Researcher: The target is a DUF1330 domain-containing protein from Chloroflexota, with this sequence: MQNSKENEMAVYSISSITVKNWDIYKEYMEKVPAIIEKHGGKYLVRGGDILSDDTSWGPQRIVILEFPNIEQMKAFRDSEEYKPVAALRHKAADSEGFVVMGHDQ

The starting design is an 88-residue minibinder: SLMELAREFAPNLPDDERAQFLRVVRDREEAIEQQVAQVRAIRRAGGANANEMVSYSAGNFTHQLREKLGLTRRVSNILFRMIKRAAR

In silico complex, binder last:
Amino acid sequence: MQNSKENEMAVYSISSITVKNWDIYKEYMEKVPAIIEKHGGKYLVRGGDILSDDTSWGPQRIVILEFPNIEQMKAFRDSEEYKPVAALRHKAADSEGFVVMGHDQ
Amino acid sequence: SLMELAREFAPNLPDDERAQFLRVVRDREEAIEQQVAQVRAIRRAGGANANEMVSYSAGNFTHQLREKLGLTRRVSNILFRMIKRAAR
Repeated sequence: MQNSKENEMAVYSISSITVKNWDIYKEYMEKVPAIIEKHGGKYLVRGGDILSDDTSWGPQRIVILEFPNIEQMKAFRDSEEYKPVAALRHKAADSEGFVVMGHDQ
Repeated sequence: SLMELAREFAPNLPDDERAQFLRVVRDREEAIEQQVAQVRAIRRAGGANANEMVSYSAGNFTHQLREKLGLTRRVSNILFRMIKRAAR
């Protein structure tokens, strides 16, 4: 029996991205917003300047996406239209990240 | 100076990577200052895509240096961040 509260909580995809080929990554950046929007996602952070300079973590680019719930995030991730676009991202960049559940206010 | 700014960006780096970062800033000072000036010009020109163009310009520069000089990912990324900071 699923907890309907958890299915309605926003989720956040947080990625640290180091771009290796900016021409390919630019193509990815042009194509992916429409797919994200189709699945209810939105950018909260899209490679904005990193204002803290004292971390040894050493990120180049941070992307934060918000989805209304985990099911819509999974639908985006697994969609057929995203697969070839995801391939561009994987070719262009090294990345790591995670998906977290939002805070219940 | 670029070197003074570089010392703000290098805290907690392992000794080898900190040395690599400070050395590249010192040895490539003129090229990095030219890149800072280019990024600053992109920002002053403005436009809807200025932040993306800044990242594209600084990113291409730092990636080329990474490949040419064998910089680590972290050193290259910190150089990228320093250039964008210097251009603000």

Modeller: Every structure and binding outcome here comes from computational prediction rather than measurement.

Researcher: The binder's loop residue N12 rests against target S56. What's N12R likely to do to binding?

Modeller: Likely nothing. R12 forms a salt bridge with target D53, but binder F9 and R85 lose their contacts with that aspartate. One charge pair seems simply to replace another, and N12 stays.

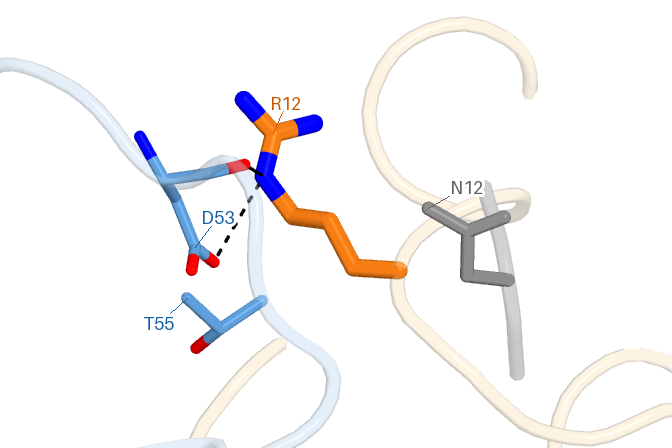
N12R near target D53 and T55, with the old binder laid onto the new pose, the old side chain gray, the new one orange and target residues blue. Here and below, any dashes link polar atoms that lie close in one sampled model; the description keeps to bonds found in a majority of the models.

Researcher: N77, in binder helix 4, hydrogen-bonds to target T18 and the G58 backbone, and touches P59 and Q60. Is the N77T mutant a weaker or stronger partner?

Modeller: Neither, by prediction. The shorter threonine keeps only the Q60 contact, which suggests that those hydrogen bonds are dispensable here. The working design is unchanged.

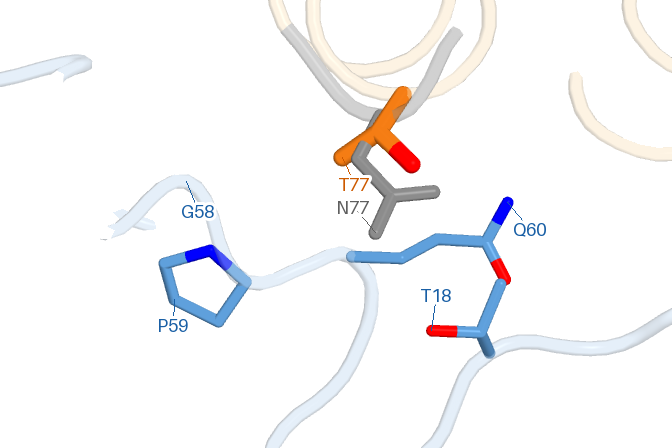
N77T with target T18, G58, P59 and Q60.

Researcher: One turn along, binder R81 lies against target I50 and P59 and hydrogen-bonds to the S52 backbone. Does R81K make this a weaker binder?

Modeller: No, predicted binding is about the same. Lysine still touches I50, bonds to the P59 backbone and takes over the salt bridge to target D53 from binder R85. Another long, positive side chain apparently serves equally well, so R81 stays.

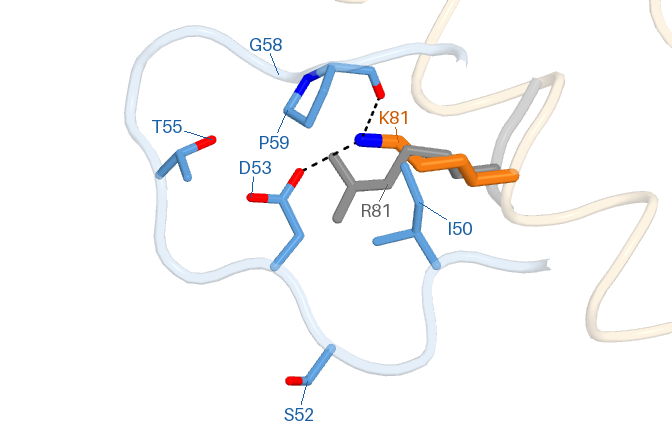
R81K with target I50, S52, D53 and P59.

Researcher: F80, also in binder helix 4, leans on target Q60. How does F80H fare against the working design?

Modeller: It fares worse in the prediction. Histidine still meets Q60, so the contacts offer little explanation. Its smaller, more polar ring may cover that surface less well.

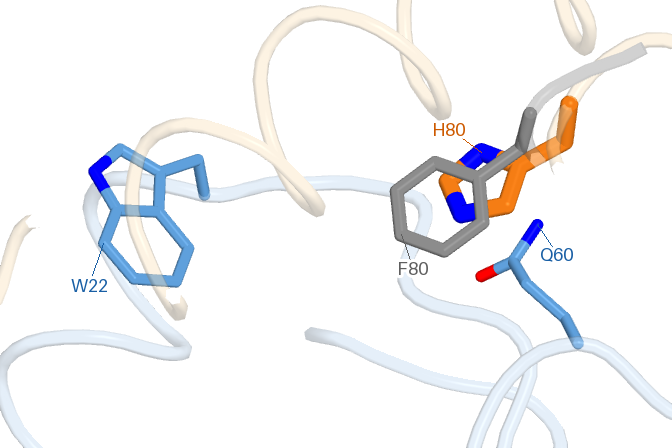
F80H beside target W22 and Q60.

Researcher: Would F80N, at that same contact with target Q60, disrupt binding?

Modeller: Yes, predicted binding is severely disrupted, and the mutant cannot be placed reliably on the target. Taken with histidine, this suggests that the position needs a large, nonpolar side chain. F80 stays.

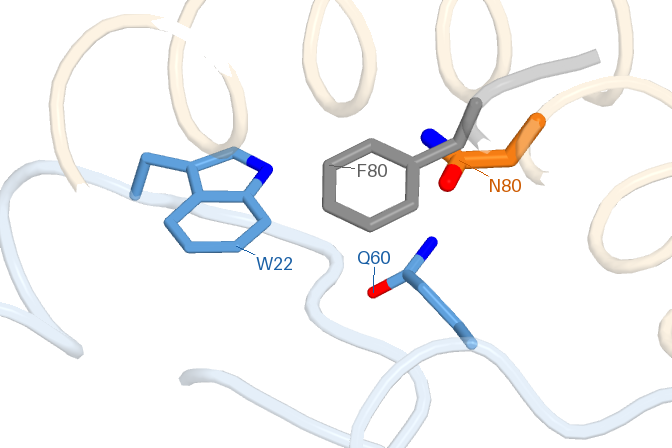
F80N beside target W22 and Q60.

Researcher: S55, in binder helix 3, sits against target W22. What's S55D likely to do to binding?

Modeller: Likely very little. Aspartate keeps the W22 contact and pairs with target R61, but binder G59 loses its backbone hydrogen bond to W22, and binder Y56 leaves target K26. Gains and losses may cancel, and the mutation is not kept.

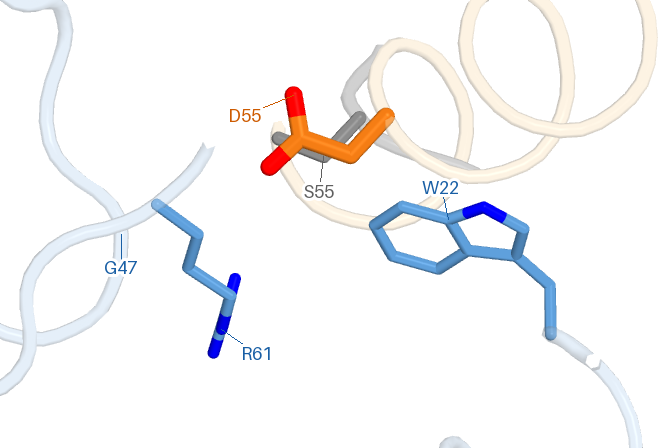
S55D with target W22, G47 and R61.

Researcher: With isoleucine replacing that serine beside target W22, is S55I a weaker or stronger partner?

Modeller: Much weaker, it appears from the prediction. There is no dependable bound structure to inspect, but a bulky, branched side chain may not fit there. S55 stays.

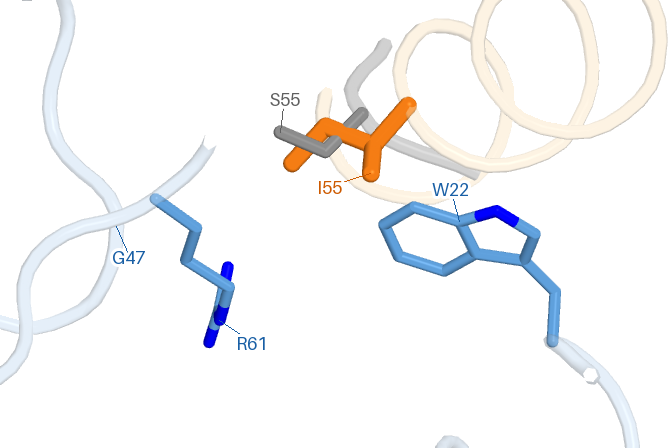
S55I with target W22, G47 and R61.

Researcher: Back at the binder loop that touches target S56, does N12M weaken binding?

Modeller: No, computed binding is essentially unchanged. Methionine only grazes target D53, T55 and S56, while binder R81 replaces R85 as the partner of D53. Since arginine is also neutral in effect, position 12 probably contributes little. N12 stays.

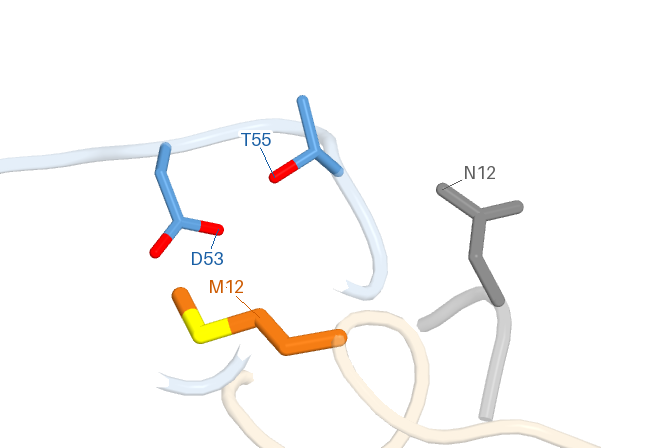
N12M near target D53 and T55, with the old binder laid onto the new pose.

Researcher: G59 in binder helix 3 makes a backbone hydrogen bond to target W22, and the binder's last residue, R88, just brushes target D49 and L51. How does G59Y with R88N fare?

Modeller: It is predicted to fare worse than the working design, and its bound arrangement is uncertain. Tyrosine may crowd a spot where glycine lets the helix approach closely, though this mutant cannot separate the two mutations. Neither is kept.

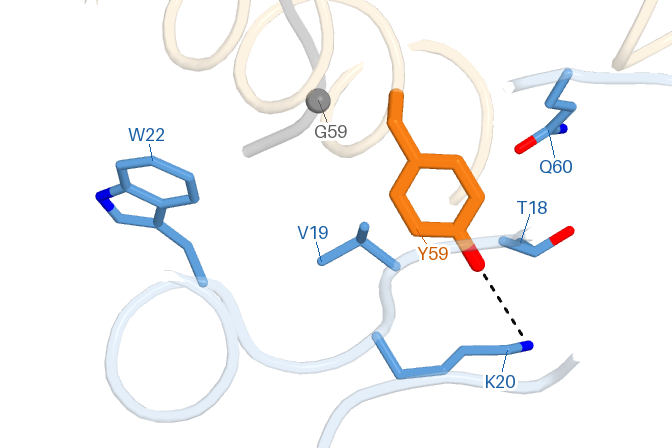
G59Y with target T18, V19, K20, W22 and Q60.

Researcher: Would G59I alone, at that backbone contact with target W22, disrupt binding?

Modeller: Yes, predicted binding falls sharply, and no trustworthy complex emerges. This time the loss belongs to position 59, supporting the idea that there is little room for a side chain. Glycine stays.

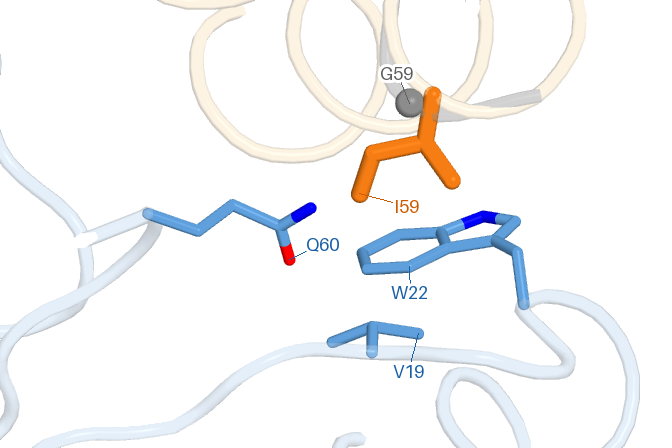
G59I with target V19, W22 and Q60.

Researcher: E52, in binder helix 3, touches target M29 and forms a salt bridge with R46. What's E52D likely to do to binding?

Modeller: It is predicted to enhance it greatly, and this mutant becomes the working design. D52 keeps both partners. Elsewhere, binder M53 meets target K26, while binder K84 settles against target D49 and binder R88 pairs with it. Aspartate is one methylene shorter, so holding the same salt bridge may draw the binder into a closer fit.

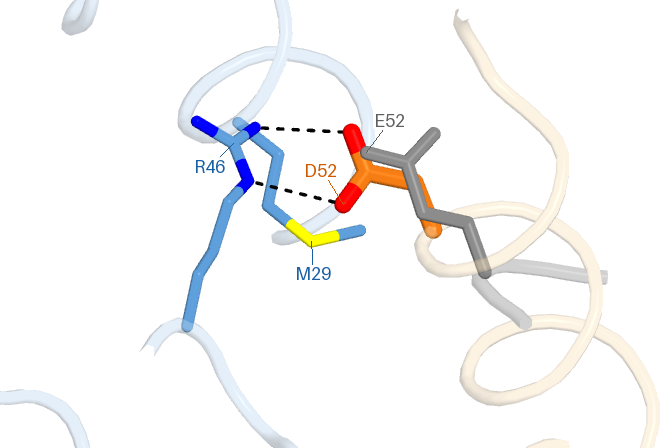
E52D with target M29 and R46.

Researcher: In this design, R73 in binder helix 4 only skims target T18, W57 and G58. Is the R73E mutant a weaker or stronger partner?

Modeller: Stronger, by prediction, so R73E is carried forward. Glutamate rests on T18 but also lies near the like charge of target D94, so the contacts don't clearly explain the gain. Removing a positive charge in the neighbourhood of target K20 may help.

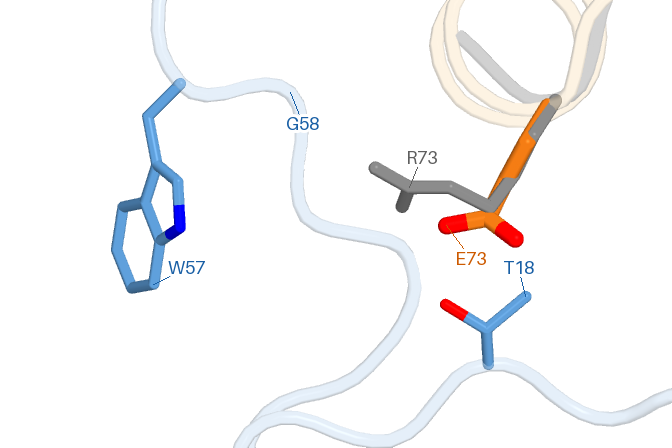
R73E with target T18, W57 and G58.

Researcher: Binder N77 now bonds to the target's G58 backbone and touches P59 and Q60. Binder R81 lies on target I50 and bonds to the S52 and D54 backbones. Does N77S with R81V make a weaker binder?

Modeller: Yes, it is modelled as weaker, and both are dropped. S77 keeps only Q60 and V81 only I50, and binder K84 loses its salt bridge to target D49. The shorter side chains probably cannot reach the target loop's backbone. The earlier tolerance of N77T hints at a role for R81V, but does not isolate it.

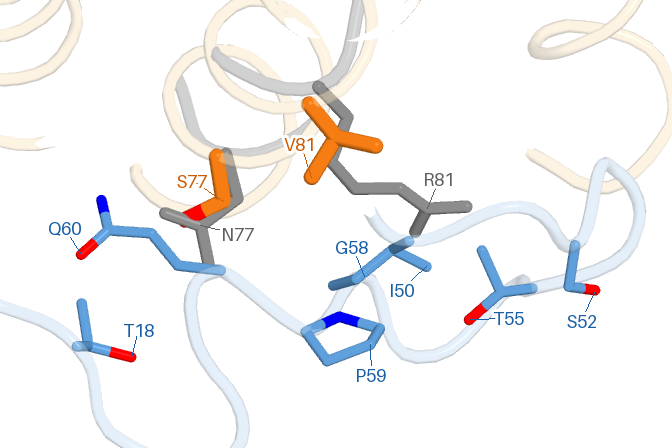
N77S and R81V with target T18, I50, S52, G58, P59 and Q60.

Researcher: Binder S55 still sits against target W22. How does S55I fare with D52 and E73 in place?

Modeller: It is predicted to fare far worse than the working design. Isoleucine here contacts target W22, G47 and R61, but touching more residues need not mean fitting better. A branched, nonpolar group may sit badly beside that backbone and charged side chain. Serine stays.

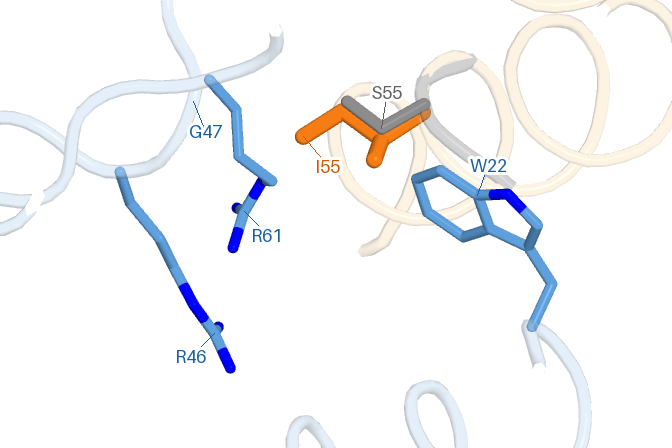
S55I with target W22, R46, G47 and R61.

Researcher: In binder helix 3, N60 touches target W22, while H63 touches target K20 and bonds to its backbone. Would N60K with H63Q disrupt binding?

Modeller: No, the pair enhances predicted binding, and both join the working design. K60 forms a salt bridge with target D23. Q63 lies against target N21 and W22 and bonds to the W22 backbone, and binder F80 also gains contact with W22. The new charge pair and closer fit around the tryptophan could both help, so neither mutation gets sole credit.

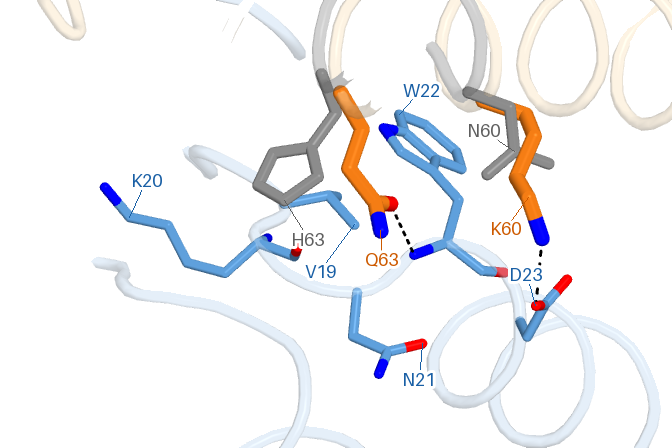
N60K and H63Q with target K20, N21, W22 and D23.

Researcher: Binder Q63 now meets target N21 and W22, and binder R81 still holds target I50 and the S52 and D54 backbones. What's Q63E with R81E likely to do to binding?

Modeller: It is expected to diminish it, so neither is kept. E63 preserves the glutamine's contacts. E81 stays on I50 and bonds to its backbone instead of those of S52 and D54, while binder K84 loses some contact with target G47 and D49. Negative charge probably suits this aspartate-rich loop poorly, although Q63E may share the blame.

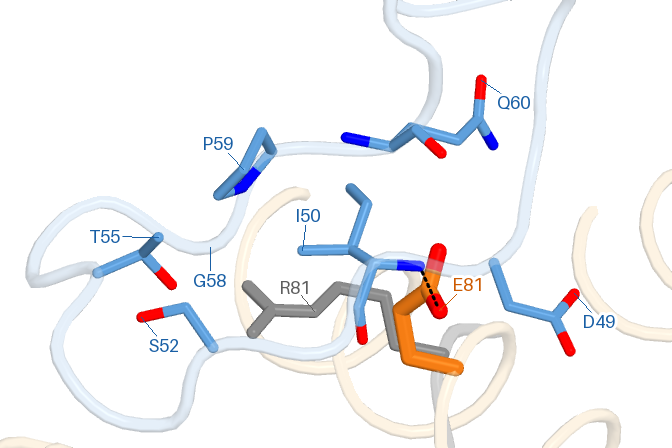
R81E with target D49, I50, S52, T55 and P59.

Researcher: Binder S55 touches target W22, and binder E73 now rests on target T18 and pairs with K20, still close to D94. Is S55N with E73K a weaker or stronger partner?

Modeller: Apparently neither, as modelled, so the working design stands. N55 keeps W22 and bonds to the target's G47 backbone. K73 keeps T18, losing both the attraction to K20 and the repulsion from D94. These effects may offset each other.

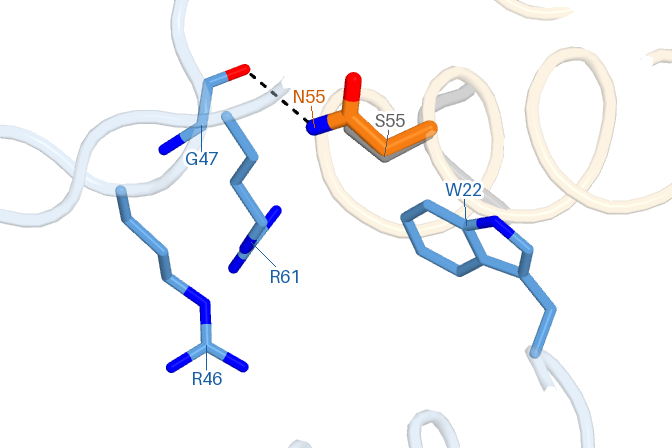
S55N with target W22, R46, G47 and R61.

Researcher: Which design comes out best overall?

Modeller: The one carrying E52D, N60K, H63Q and R73E. It is predicted to bind far better than the start, with a confidently modelled interface: SLMELAREFAPNLPDDERAQFLRVVRDREEAIEQQVAQVRAIRRAGGANANDMVSYSAGKFTQQLREKLGLTERVSNILFRMIKRAAR

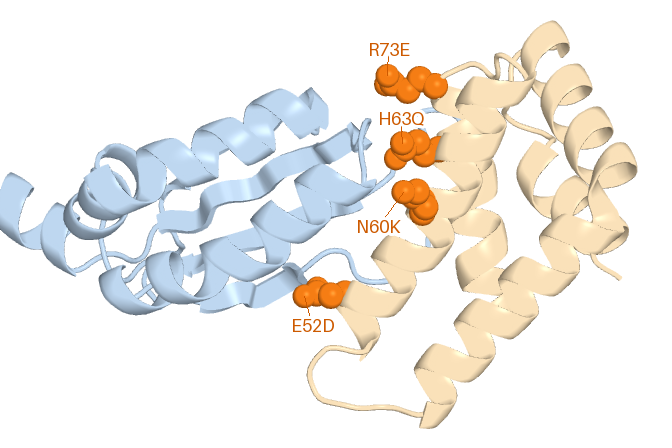
The whole final complex, with the target pale blue, the binder pale orange and the side chains that differ from the start as orange spheres.

Researcher: What does this target want from a binder?

Modeller: The predictions favor a close fit around target W22, supplied by binder S55, Y56, G59, Q63 and F80. Glycine is the preferred residue among those tried at 59, and phenylalanine at 80. Position 55 accepts small polar side chains: serine, aspartate or, alongside E73K, asparagine.

Around that core, they favor a short acidic side chain at binder 52 facing target R46, and binder K60 facing target D23, in combination with Q63. Glutamate outperforms arginine at binder 73, though a need for negative charge there is not established. Along the target's acidic loop, they favor long, positive side chains: arginine or lysine at binder 81 to reach the backbone, with binder R43, K84 and R88 around target D49. Binder position 12 looks permissive, and 77 tolerates threonine.

The changes they disfavor in the binder are isoleucine at 55, bulk at 59, smaller polar residues at 80, shortening 77 and 81 together, and making both 63 and 81 acidic.